# Reading a nanobody interface on an Mth938-like protein

The target is an Mth938-like domain-containing protein from Sphingomonadales, and the sequence used may represent just one domain. Its site combines a helical face with nearby strands and loops, mixing nonpolar and charged side chains.

Target sequence: MRPSPSRIEGRTADGWVVAGRLYRPALLLTQAFAGTLPRLDFAALESVQLPELEGVELLLLGTGDTLRRPPMAFTEALRPRGWRVEPMDSASAARTFNVLAAEERLVGALIL

Starting nanobody (VHH), 112 residues: EVQLVESGGGLVQAGGSLRLSCVASGITVSDAALAWYRQPPGNERDWVATIVYRITSYADSVKGRFTVSRDNAKNTLYLQMNSLEPEDTATYYCWDHFTRIWGQGTLVTVSS

The predicted pose of the binder on its target:
């Protein structure tokens, strides 16, 4: 029997909730990984280095309360991994991740 | 009070095309996570396609032949099916991930 799959349960004032645990300020989540990126805000996307994670073809990027276009440098840095980036507001990213992960898609989420 | 009503099924010859519709009420199609499933005679219900946010995804067996889309003004989900094969014969169902409501289905029969 497998443990429950990763699911984003919601947002509190203190961060994102996954499997009863709190992640802040940003959540990085795949089927096999959940962690935070300390001090990551939208401006820091220009230079952020994400860990190499397996099982991702699509990265959902939650850009905060509203959709904001990420820096081109962010998207281009992930292209060699074969990761396509889809930006959206963070609530949409969380809901979309839960749908696609339940369908066992090769999806990850980085949510601010 | 959520209702999904499929239509557009029928008999079509192999190589032909058909467009299925799923009219939604009680939810807004543009905000929903919607999918098409199909159940071949005597078999399990198989996933066909999903649309959530701006992301579409397809089962390998239909990729390149089927296109999922929606018309927000008509609150309707579509499945355009091209290059139909006898193996596509099934009852096709519309599904909403968030409410977990199924439609009643529409039968597609592809003759050789």
């Amino acid at each position: 029997m497998r443990p429950s799959p990763s699911r984003i349960e919601g947002r509190t004032a203190d961060g994102w909730v996954v499997a009863g645990r709190l992640y802040r300020p940003a959540l990085l989540l795949t089927q096999a990984f959940a962690g935070t990126l300390p001090r990551l805000d939208f401006a820091a996307l220009e230079s952020v280095q994400l860990p190499e994670l397996e099982g991702v073809e699509l990265l959902l990027l939650g850009t905060g309360d509203t959709l904001r276009r990420p820096p081109m440098a962010f998207t281009e840095a992930l292209r060699p991994r074969g990761w396509r980036v889809e930006p959206m507001d963070s609530a949409s990213a969380a809901r979309t991740f839960n749908v696609l992960a339940a369908e066992e898609r090769l999806v990850g989420a980085l949510i601010l | 009070e959520v209702q999904l009503v499929e239509s557009g099924g029928g008999l079509v010859q192999a190589g032909g095309s058909l467009r299925l519709s799923c009219v939604a009420s009680g939810i807004t199609v543009s905000d929903a996570a919607l999918a098409w499933y199909r159940q071949p005679p005597g078999n399990e219900r198989d996933w066909v396609a999903t649309i959530v946010y701006r992301i579409t995804s397809y089962a390998d067996s239909v990729k390149g032949r089927f296109t999922v889309s929606r018309d927000n003004a008509k609150n309707t989900l579509y499945l355009q099916m091209n290059s139909l094969e006898p193996e596509d014969t099934a009852t096709y169902y519309c599904w909403d991930h968030f409410t977990r409501i199924w439609g009643q289905g529409t039968l597609v029969t592809v003759s050789s």

Numbering runs sequentially along each chain and follows no antibody scheme. All structures, and all gains or losses in affinity, were computed rather than measured.

At the start, the binder's CDR1 touched target V99 through A33, while CDR2 and CDR3 supplied the other main contacts. Each candidate was built on the current lead and compared with it. Mutated positions always belong to the binder.

## CDR2 across the helix and strands

The first candidate combined A to M at position 33, T to K at 50 and Y to F at 53, and predicted affinity decreased sharply. The original residues had touched target V99, E103 and the M88/S92 pair, respectively. Lysine might seem a natural partner for E103, but no reliable binding pose emerged, and the three effects could not be separated.

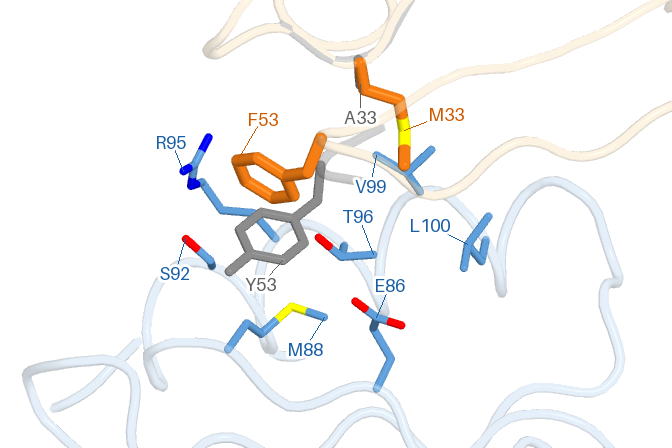
Y to F at 53 and A to M at 33, overlaid on the earlier pose near target M88, S92 and V99, with old side chains gray, new ones orange and target residues blue. Each close-up shows one of several predicted models, with close polar atoms joined by dashes; the text goes by what most predictions agree on, which may be fewer bonds.

Changing T to L at position 50, V to S at 52 and Y to W at 53 was predicted to diminish binding greatly. Binder V52 had rested against target T96, V99 and L100, a largely nonpolar patch that serine may cover poorly. The model could not place this candidate with confidence.

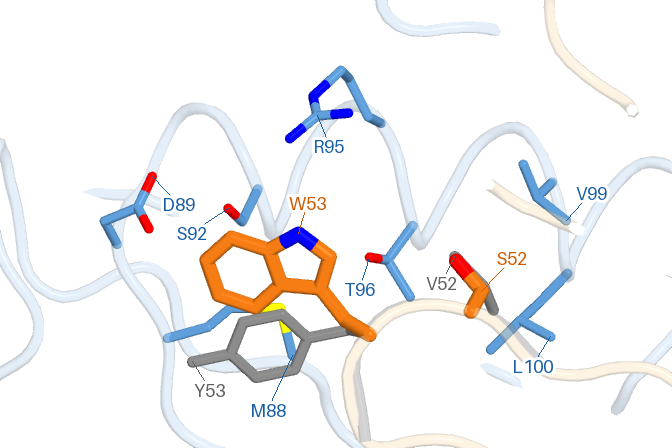
Y to W at 53 and V to S at 52, superimposed on the earlier pose beside target M88, S92, T96, V99 and L100.

With S to N at position 57 alone, predicted affinity decreased. The serine had packed against target R105 and hydrogen-bonded to it. Asparagine also forms hydrogen bonds, so its different reach may have mattered, although the pose was too uncertain to tell.

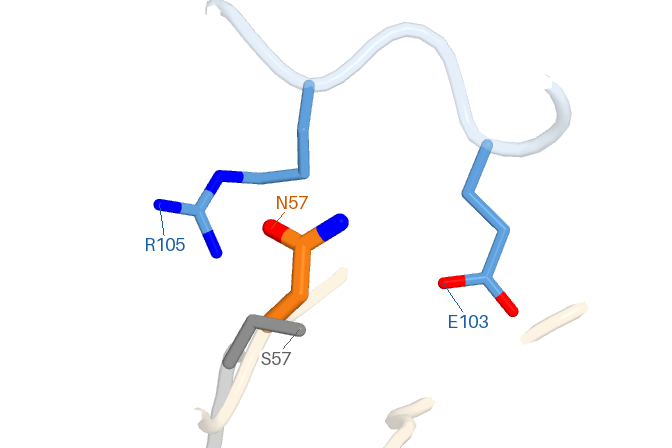
S to N at 57, with target E103 and R105.

Next came T to S at position 50, Y to R at 53 and F to I at 98, which together decreased predicted affinity. This removed the aromatic rings lying against target M88/S92 and R95/V99, and no dependable pose showed what replaced those contacts.

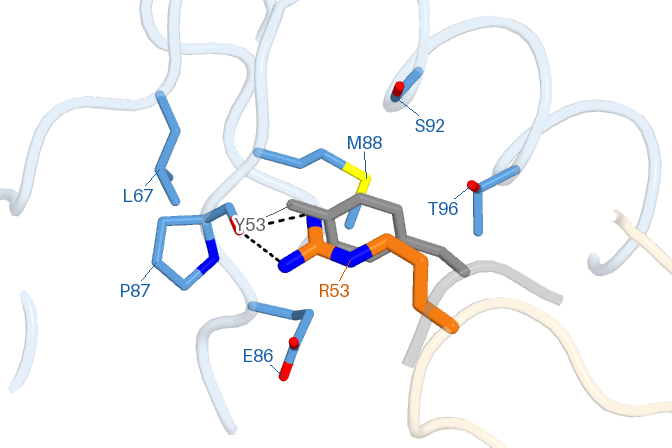
Y to R at 53, near target E86, M88 and S92.

A candidate carrying T to S at position 50, Y to P at 53 and R to Y at 54 showed a large decrease in predicted affinity. Binder R54 had formed a salt bridge with target E86, which neutral tyrosine cannot do. Proline may also have distorted the loop, but the binding arrangement was unresolved.

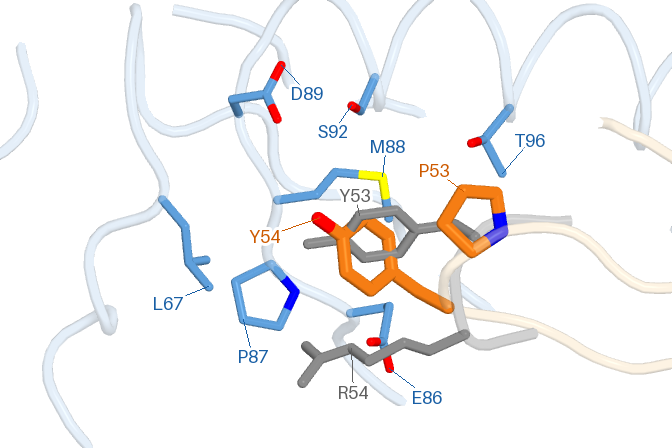
Y to P at 53 and R to Y at 54, laid over the earlier pose near target E86, M88 and S92.

Together, V to L at position 52, Y to R at 53 and S to G at 57 were predicted to diminish binding. The first two altered packing along the helix, while glycine lacked the hydroxyl that had faced target R105. The model gave no trustworthy new contacts.

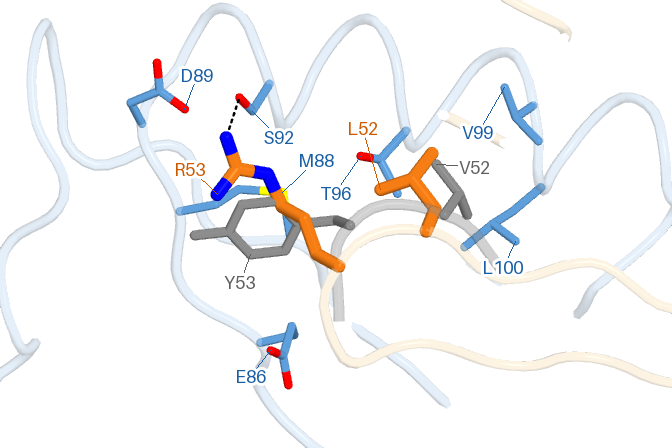
Y to R at 53 and V to L at 52, beside target M88, S92, T96, V99 and L100.

On its own, T to L at position 50 decreased predicted affinity. Threonine had both touched and hydrogen-bonded to target E103. Leucine is bulkier and has no side-chain donor, so it plausibly suited that carboxylate less well, though its placement remained uncertain.

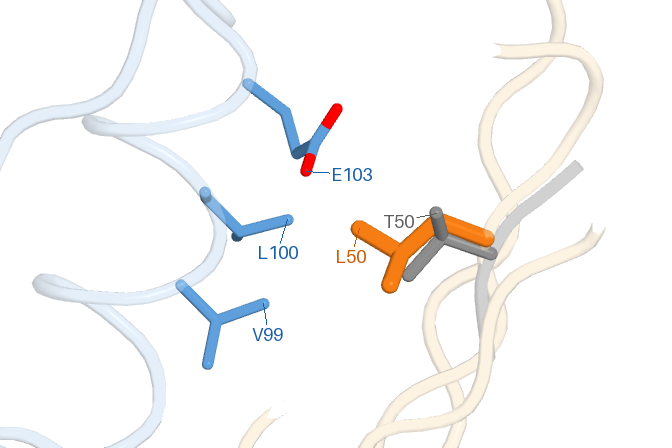
T to L at 50, with target V99, L100 and E103.

Predicted affinity decreased steeply with T to D at position 50, Y to S at 53 and F to M at 98. Aspartate may have repelled target E103, and the rings touching M88/S92 and R95/V99 were gone. With three mutations and no credible pose, the cause stayed open.

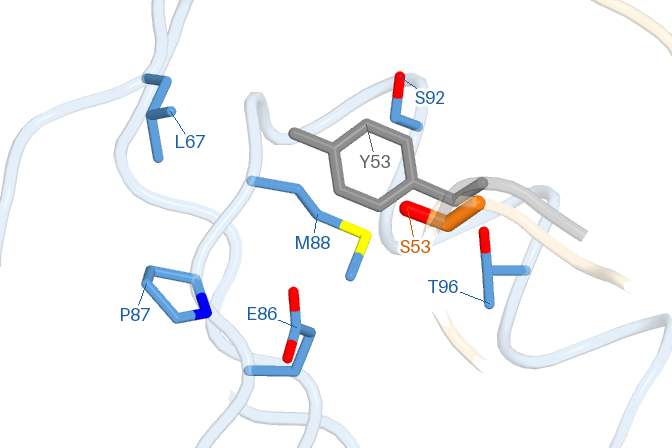
Y to S at 53, overlaid on the earlier pose near target M88, S92 and T96.

## The contacts around target V99 and E103

Combining D to E at position 31, T to S at 50 and H to T at 97 was predicted to diminish binding. Binder D31 had made no lasting contact, but T50 and H97 had both hydrogen-bonded to target E103, and H97 had also touched V99. The smaller replacements may have supported E103 less well, although their pose was unreliable.

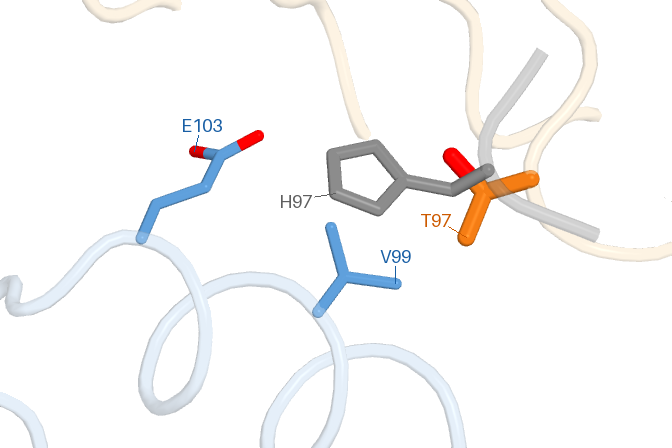
H to T at 97, beside target V99 and E103.

The single mutation F to L at position 98 decreased predicted affinity. Phenylalanine had lain against target R95 and V99. Leucine kept the nonpolar character without the flat ring, suggesting that shape mattered, but no well-defined complex was available to confirm this.

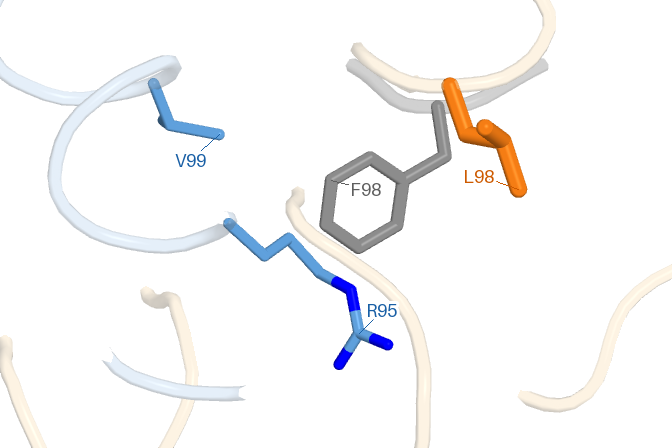
F to L at 98, near target R95 and V99.

Tested alone, V to L at position 52 was predicted to diminish binding. Valine had fitted among target T96, V99 and L100, where an extra carbon and different branching may have been hard to accommodate. The leucine's own contacts could not be established.

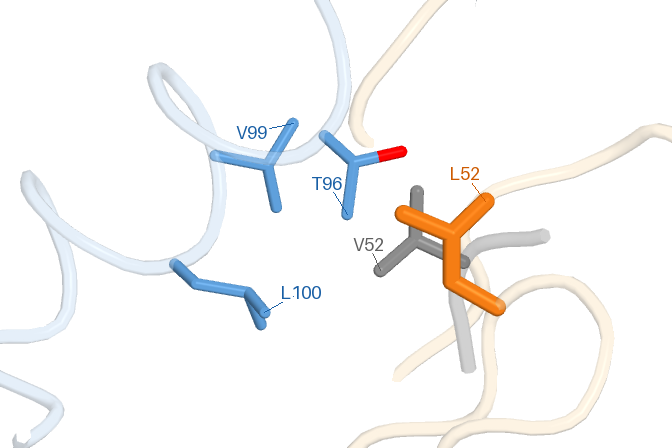
V to L at 52, among target T96, V99 and L100.

With F to Y at position 98, predicted affinity increased, and this candidate became the current lead. Tyrosine preserved the six-membered ring and its packing against target V99, but no longer packed against R95. No hydrogen bond appeared for the added hydroxyl, so the contacts did not explain the gain.

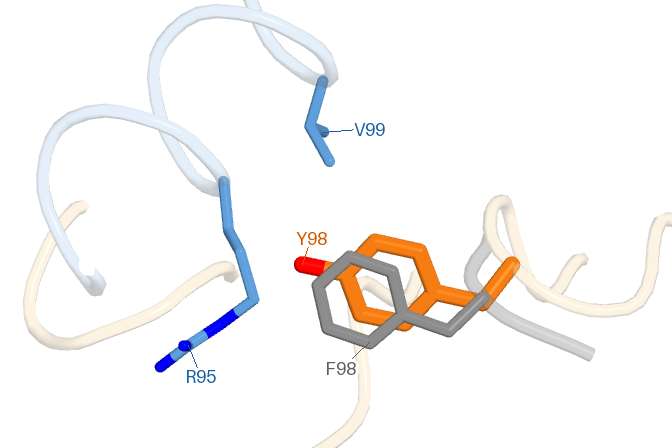
F to Y at 98, next to target R95 and V99.

## The strand contacts, the helical patch and its rim

On the Y98 background, R to G at position 54, I to K at 55 and S to R at 57 greatly decreased predicted affinity. In the current lead, binder R54 paired with target E86 and hydrogen-bonded to the P87 backbone, though it also lay near the positive R69. Binder I55 nestled against target L58, E86 and L100, while S57 only grazed E103 and R105. Losing the salt bridge or putting a charge between leucines could have been costly, but no convincing pose distinguished these possibilities.

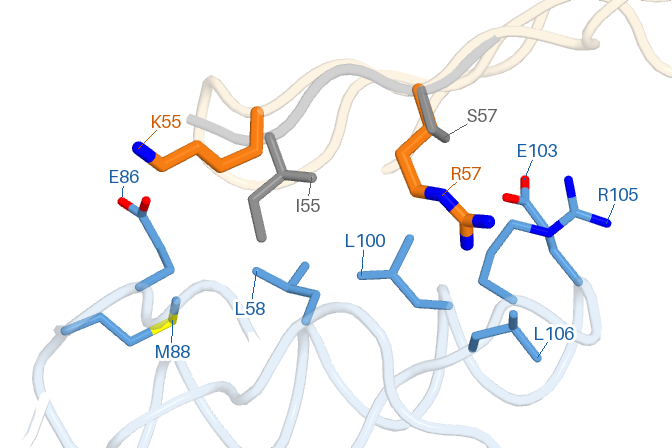
I to K at 55 and S to R at 57, superimposed on the earlier pose near target L58, E86, L100, E103 and R105.

The set V to Y at position 52, H to Y at 97 and Y to I at 98 was predicted to diminish binding substantially. All three original residues had touched target V99, and H97 had hydrogen-bonded to E103. Two new tyrosines may have crowded the helix, and the model found no secure placement.

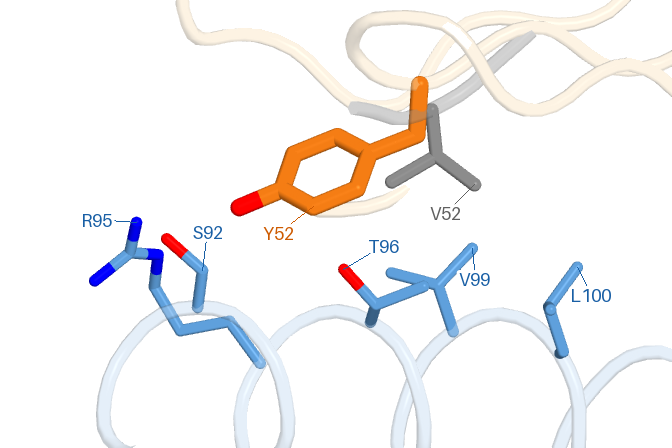
V to Y at 52, laid over the earlier pose beside target T96, V99 and L100.

A large decrease in predicted affinity followed V to F at position 52 alone. The pose was again indeterminate. Taken with the leucine result, this suggested that the space by target T96, V99 and L100 favored a compact side chain.

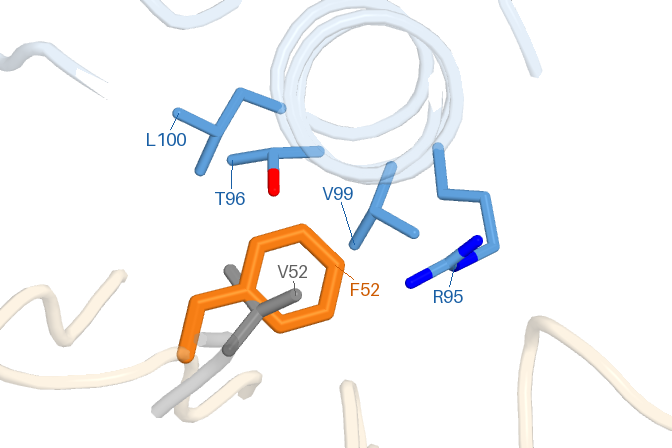
V to F at 52, with target T96, V99 and L100.

Changing Y to W at position 98 was predicted to diminish binding sharply. Tyrosine had rested on target V99, and tryptophan gave no reliable arrangement. Since leucine had also fared poorly here, a six-membered ring seemed a better fit than either an aliphatic chain or a larger fused ring.

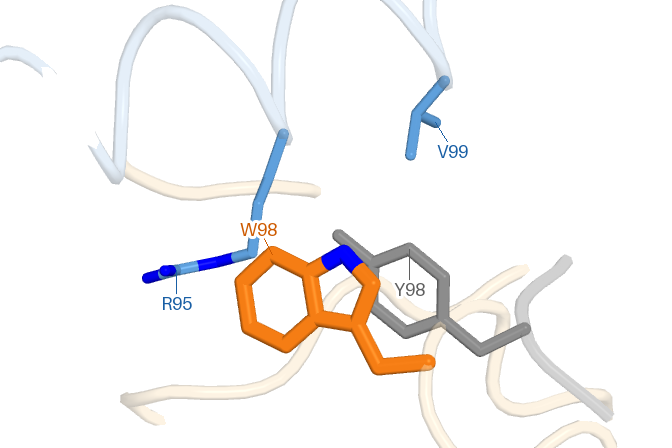
Y to W at 98, near target R95 and V99.

The combination of A to S at position 32, Y to E at 53 and S to R at 57 was predicted to boost binding greatly and became the current lead. Position 32 made no steady contact before or after. Binder E53 only brushed target M88, S92, R95 and T96, whereas tyrosine had packed against the first two. Binder R57 formed salt bridges with target E57 and E104 and lay against L100, a fitting role for a long side chain with a positive tip.

Elsewhere, the binder's framework residues Y37 and W47 gained hydrogen bonds to target E103. W47 gained packing on E104 and lost it on R105, and binder V52 lost contact with V99. The new salt bridges offered a plausible explanation, but arginine at 57 was never tested alone and had also appeared in a much poorer candidate, so the credit belonged to the whole set.

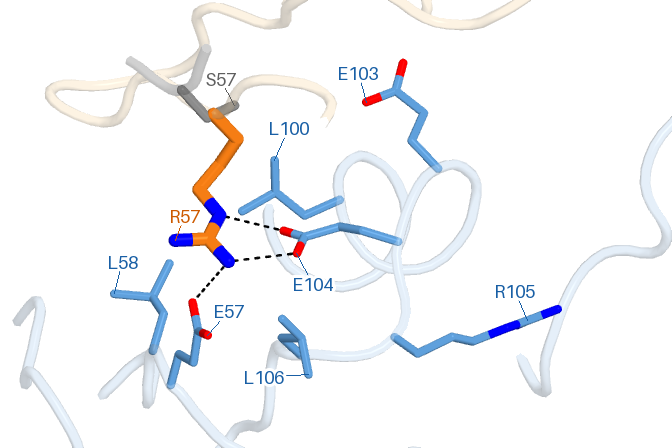
S to R at 57, with target E57, L100, E103 and E104.

## What this target wants from a binder

The best design carried A to S at position 32, Y to E at 53, S to R at 57 and F to Y at 98. Its predicted affinity was far above that of the start, and its interface was modelled with confidence.

Final sequence: EVQLVESGGGLVQAGGSLRLSCVASGITVSDSALAWYRQPPGNERDWVATIVERITRYADSVKGRFTVSRDNAKNTLYLQMNSLEPEDTATYYCWDHYTRIWGQGTLVTVSS

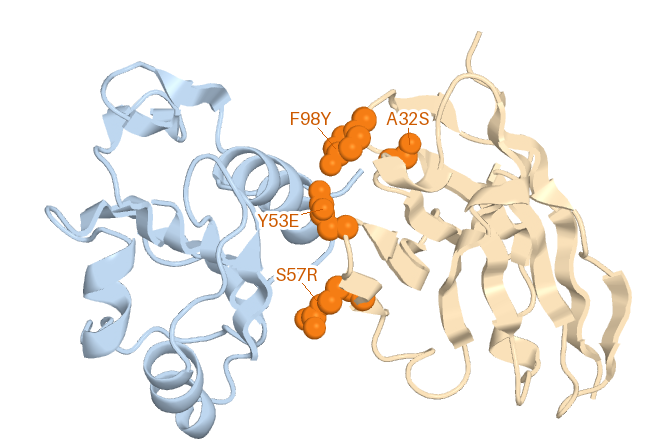
The final complex, with the target pale blue, the binder pale orange and the side chains that differ from the start as orange spheres.

The predictions favored closely fitting nonpolar contacts: binder A33 and Y98 on target V99, V52 against T96 and L100, and I55 against L58, E86 and L100. Around target E103 they favored hydrogen-bond donors, supplied by binder Y37, W47, T50 and H97. The acidic target residues E57 and E104 were matched by binder R57, at least alongside S32 and E53, and an aromatic ring at 53 was dispensable in that setting.

Single mutations argued against leucine at 50, larger nonpolar residues at 52, asparagine at 57, and leucine or tryptophan at 98. Combinations also counselled caution with a charge at 50 or 55 and with replacing binder R54 or H97. Overall, the predictions favored a compact residue at 52, a six-membered ring at 98, and polar or positive partners for the target's glutamates.